Scientist: The target is a HEPN AbiU2-like domain-containing protein from Flavobacteriaceae: MYTSKDILFHIKHYENELTESYQLLGFLESGAVKGNTSVAQSSIEEVIKHIKFICFFTSCFLDIASSLRGLVDCDTHWERKFYLKNGFVVIYESVKTFGKHQKEIHSLIKSDFPQLEHRYKVITQNLRKLKKEHKYDKIIATFRNKAGAHYDENFEAYFENLKLIDKPISVKTLSDFANFLMSLIVFWSDLIDIFNNKTEKDMRAAKEKISGNDVTVITADLTNSESNENC

The starting binder is a nanobody: QVQLVESGGGLVQPGGRLRLSCAASGFTFEDYLMQWYRQSPGTERELVAAIMPRGTSTDYGDSVKGRFTISRDNAKTTVYLEMNSLKPEDTATYYCSARRFSDEYWGRGTQVTVSS

Where do they meet?

Colleague: Mostly on target helices, beside the N-terminus. The binder's CDR3 sets Phe101 in a largely hydrophobic pocket formed by target Tyr2, Ile7, Phe61, Leu68 and Ala178. CDR2 covers target Phe9 and His13 and reaches the acidic Asp190 and Asp193. Numbering is sequential along each chain. Every structure and outcome here is predicted, and none is measured.

Scientist: With the start as our reference, what do Arg100Gln and Phe101His do?

Colleague: They are predicted to be strongly deleterious. Originally, Arg100 rests against target Asn179 and Phe101 fills the pocket. Polar histidine may suit that pocket poorly, but the variant cannot be placed reliably on the target.

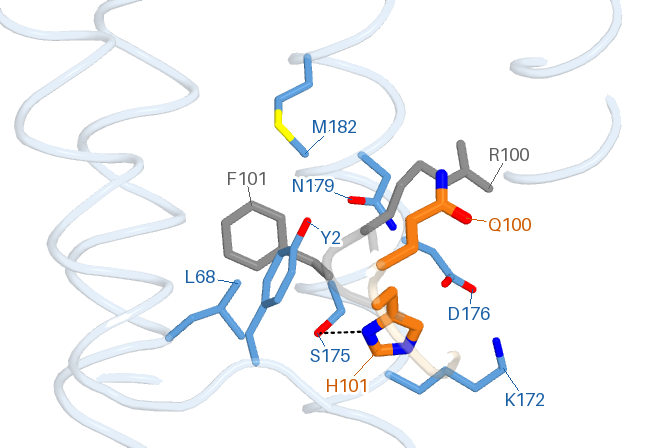
Arg100Gln and Phe101His with target Tyr2, Leu68 and Asn179, with old side chains gray, new ones orange and target residues blue. In every panel, a dashed line is a polar contact in that particular model; the text counts only contacts that most of the models share.

Scientist: And Arg54Leu, in CDR2?

Colleague: That swap is predicted to be deleterious. Arginine lies along target Val186 and Ser189 and forms salt bridges with Asp190 and Asp193. Leucine only grazes Val186 and Ser189, apparently offering little in exchange.

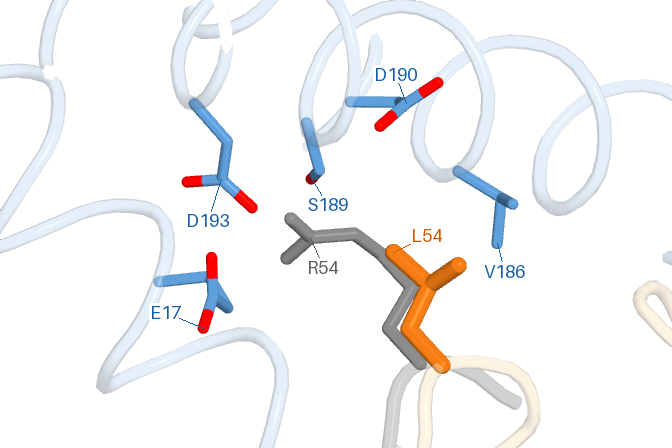
Arg54Leu with target Val186, Ser189, Asp190 and Asp193.

Scientist: What about Arg99Lys, in CDR3?

Colleague: It is predicted to be beneficial and becomes the reference. Lysine keeps the salt bridge to target Asp6, while a backbone hydrogen bond to Tyr2 replaces arginine's bond to Met1. The slimmer cation may fit better here.

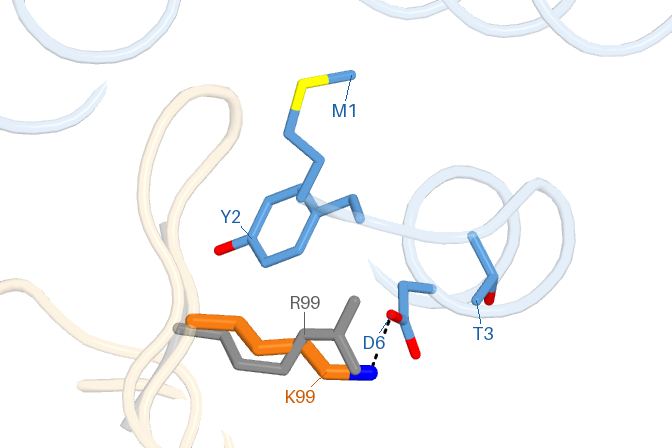
Arg99Lys with target Met1, Tyr2 and Asp6.

Scientist: Suppose we add Tyr32Trp and Arg100Asn.

Colleague: The pair is predicted to be beneficial, and both join the reference. Asn100 still touches target Asn179 and adds a backbone-to-backbone hydrogen bond with Tyr2. CDR1 position 32 makes no lasting contact either way, though the swaps' contributions cannot be separated.

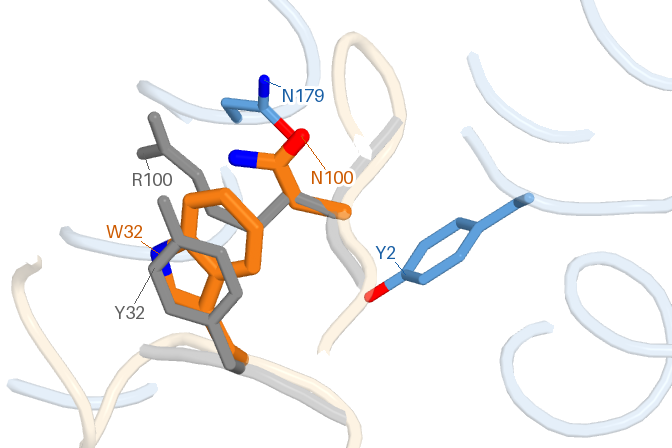
Tyr32Trp and Arg100Asn with target Tyr2 and Asn179.

Scientist: How about Asn100Met with Phe101Tyr?

Colleague: Strongly deleterious, by the prediction. Met100 loses the backbone bond to target Tyr2. Tyr101 stays in the pocket but gives up target Ala65 and the backbone bond to Ser175, so its hydroxyl may be awkward to accommodate.

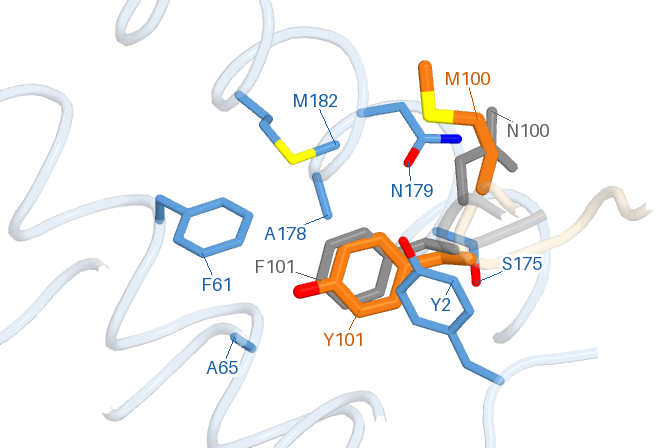
Asn100Met and Phe101Tyr with target Tyr2, Ala65 and Ser175.

Scientist: Arg54Trp with Lys99Met?

Colleague: This variant is predicted to be strongly deleterious. Trp54 leans on target Arg119 and Val186, and Met99 retains Tyr2, but the salt bridges to Asp6, Asp190 and Asp193 vanish. Removing positive charge opposite both acidic patches probably contributes.

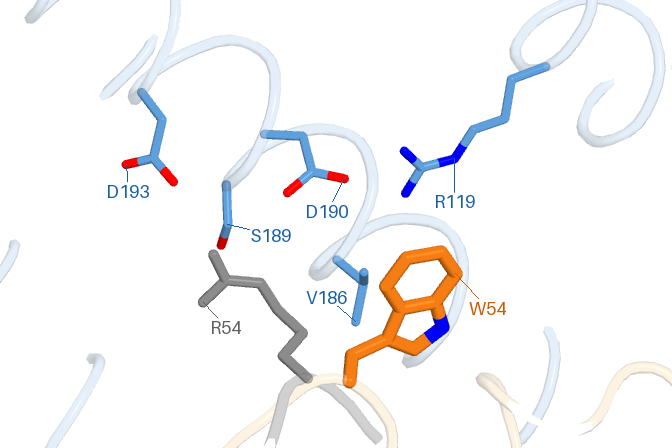
Arg54Trp with target Arg119, Val186, Asp190 and Asp193.

Scientist: And Arg54His with Asn100Thr?

Colleague: The predicted effect is neutral, so the reference stays. Thr100 preserves the backbone bond to target Tyr2. His54 keeps target Val186 but loses the salt bridges, so those seem dispensable in this combination. The contacts don't clearly explain why.

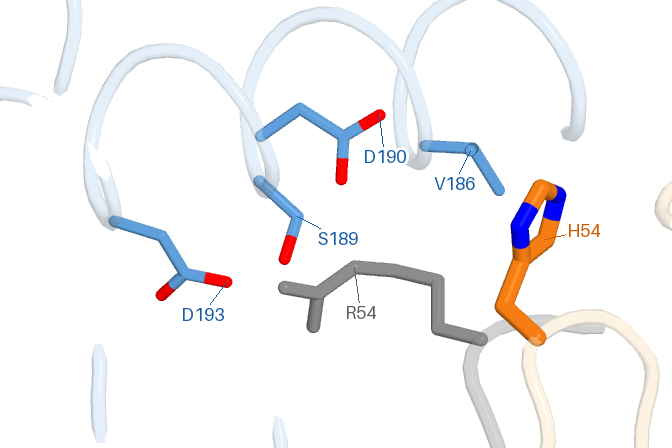
Arg54His with target Val186, Asp190 and Asp193.

Scientist: What of Asp31Arg, Phe101Ile and Asp103Tyr?

Colleague: Together they are predicted to be strongly deleterious. In CDR1, Arg31 leaves target Ser183 and approaches the like-charged Arg119. Ile101 no longer reaches target Ile7, Phe61, Ala65 or Leu68, and CDR3's Tyr103 loses a backbone bond to target Met1. Any of these could matter.

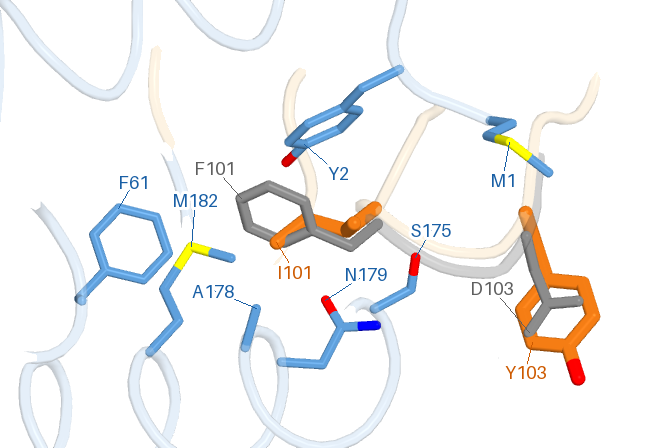
Phe101Ile and Asp103Tyr with target Met1, Tyr2 and Phe61.

Scientist: Glu30Tyr, Arg54Ile and Phe101Met?

Colleague: The prediction is strongly deleterious. Tyr30 makes firmer contact with target Arg119, but Ile54 cannot form salt bridges. Met101 occupies much of the pocket while missing target Tyr2 and Leu68; a flexible chain may be a poor substitute for a flat ring.

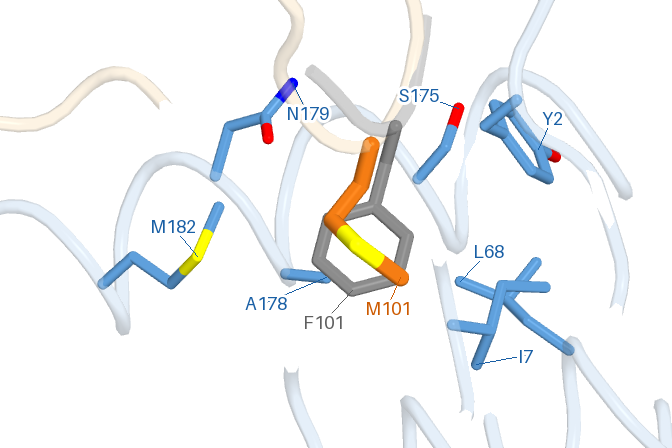
Phe101Met with target Tyr2, Ile7 and Leu68.

Scientist: What happens with Phe101His and Ser102Ile?

Colleague: They are predicted to be highly deleterious. His101 retains only target Tyr2, Leu68 and Ser175. Ile102 meets target Lys172 but lacks the hydroxyl with which serine can hydrogen-bond to Asp176 and Asn179. Both the pocket and its polar rim seem less well matched.

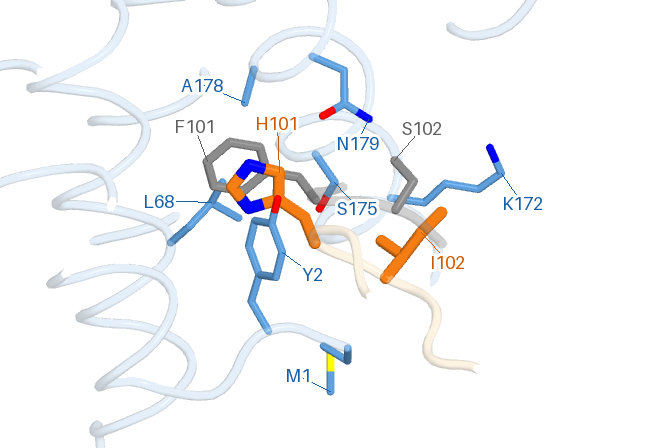
Phe101His and Ser102Ile with target Leu68, Lys172 and Asn179.

Scientist: Consider Pro53Val, Phe101Tyr and Asp103Arg.

Colleague: That variant is predicted to be strongly deleterious. Position 53 only skims the target either way. Tyr101 gains a hydrogen bond to target His10, but binder positions 100 and 103 lose their backbone bonds to target Tyr2 and Met1, which may outweigh it.

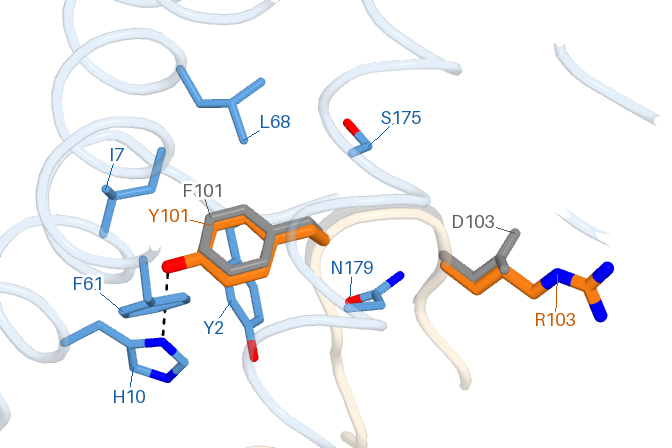
Phe101Tyr and Asp103Arg with target Tyr2, His10 and Phe61.

Scientist: And Asn100Arg, Phe101Trp and Asp103Tyr?

Colleague: A strongly deleterious effect is predicted. Trp101 keeps the pocket contacts and bonds to the backbone of target Met1 and Tyr2, while binder positions 100 and 103 lose those bonds. Perhaps the larger ring shifts the loop. Binder Arg54 also loses target Asp193.

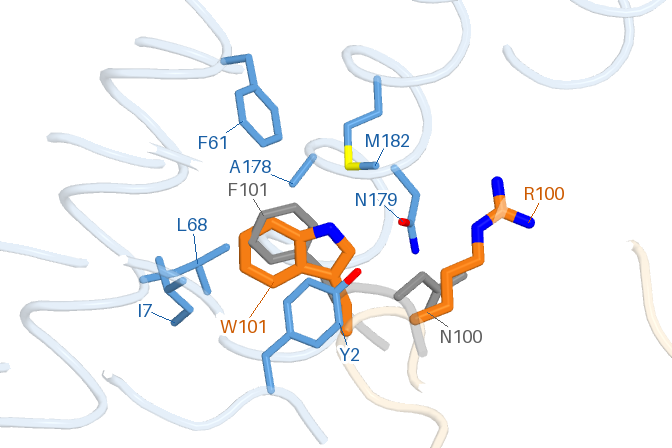
Asn100Arg and Phe101Trp with target Tyr2, Phe61 and Asn179.

Scientist: Lys99Tyr with Ser102Pro?

Colleague: They are predicted to be severely deleterious. No dependable bound arrangement emerges, leaving only inference: tyrosine cannot replace lysine's salt bridge to target Asp6, and proline cannot donate serine's hydrogen bonds near Asp176 and Asn179.

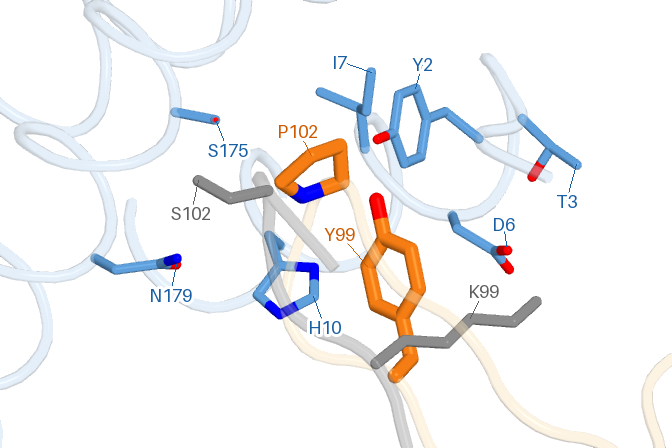
Lys99Tyr and Ser102Pro with target Tyr2, Asp6 and Asn179.

Scientist: How do Lys99Gly, Asn100Gly and Asp103Glu fare?

Colleague: They are predicted to be deleterious. Gly99 keeps its backbone bond to target Tyr2 but loses the Asp6 salt bridge, while Gly100 and Glu103 merely brush the target, their backbone bonds gone. Adjacent glycines may also loosen CDR3.

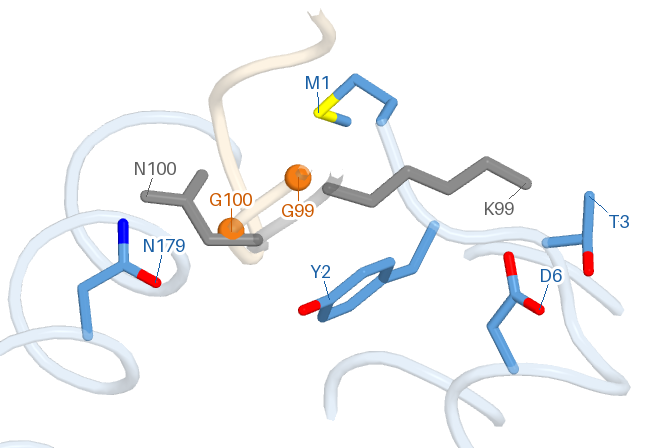
Lys99Gly and Asn100Gly with target Met1, Tyr2 and Asp6.

Scientist: Met52Ile, Asn100Met and Phe101His?

Colleague: This combination is predicted to be strongly deleterious. Ile52 preserves contact with target Phe9, His10 and His13, and Met100 keeps the Tyr2 bond. His101 loses target Ile7, Phe61, Ala65, Ala178 and Asn179, again suggesting a poorly filled pocket.

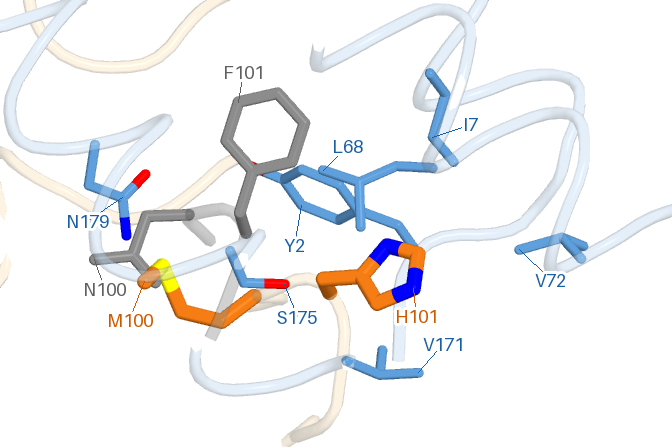
Asn100Met and Phe101His with target Tyr2, Ile7 and Leu68.

Scientist: What about Asp31Asn, Ala50Ser and Met52Glu?

Colleague: They are predicted to be beneficial, giving a new reference. Asn31 still meets target Ser183, and Ser50 eases away from target Phe9. Glu52 loses target His10 but stays against Phe9 and His13, now hydrogen-bonding to the latter. Pairing a carboxylate with histidine plausibly helps, though no variant isolates it.

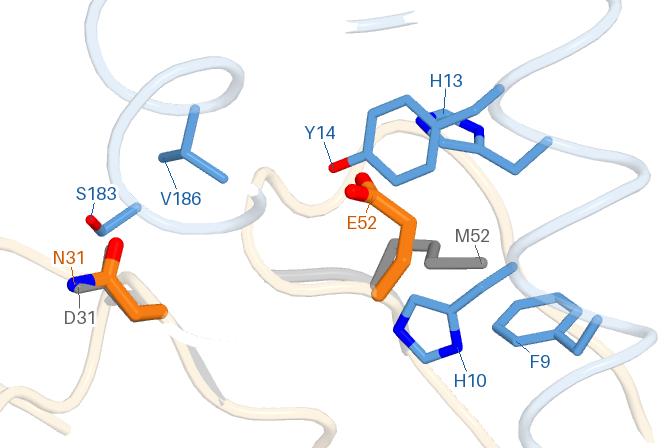
Asp31Asn and Met52Glu with target Phe9, His13 and Ser183.

Scientist: Which design is best overall?

Colleague: The one carrying Asp31Asn, Tyr32Trp, Ala50Ser, Met52Glu, Arg99Lys and Arg100Asn, together predicted to be strongly beneficial relative to the start: QVQLVESGGGLVQPGGRLRLSCAASGFTFENWLMQWYRQSPGTERELVASIEPRGTSTDYGDSVKGRFTISRDNAKTTVYLEMNSLKPEDTATYYCSAKNFSDEYWGRGTQVTVSS

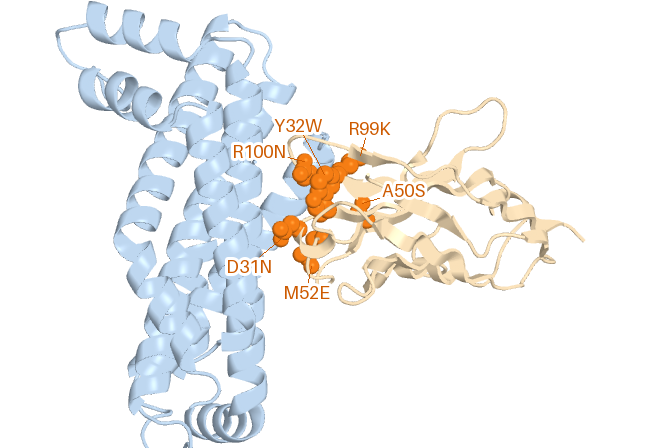
The final complex, with the target pale blue, the binder pale orange and side chains that differ from the start as orange spheres.

Scientist: So what does this target want from a binder?

Colleague: The predictions favor phenylalanine at binder position 101, filling the hydrophobic pocket. Around it, they favor Lys99 opposite target Asp6, Ser102 bonding to target Asp176 and Asn179, and backbone pairing with the target's N-terminus, supported by Asp103 and a small polar residue such as asparagine at 100.

Elsewhere, the favored binder covers target Phe9 with Leu33 and offers target His13 hydrogen bonds from Glu52 and Ser57. Arg54 suits the acidic patch, although histidine is tolerated alongside Thr100.

The predictions argue against leucine at 54, uncharged residues at 99, isoleucine or proline at 102, and replacing Phe101, even with another aromatic. Only the warning about leucine rests on a lone swap; the others are inferred from combinations.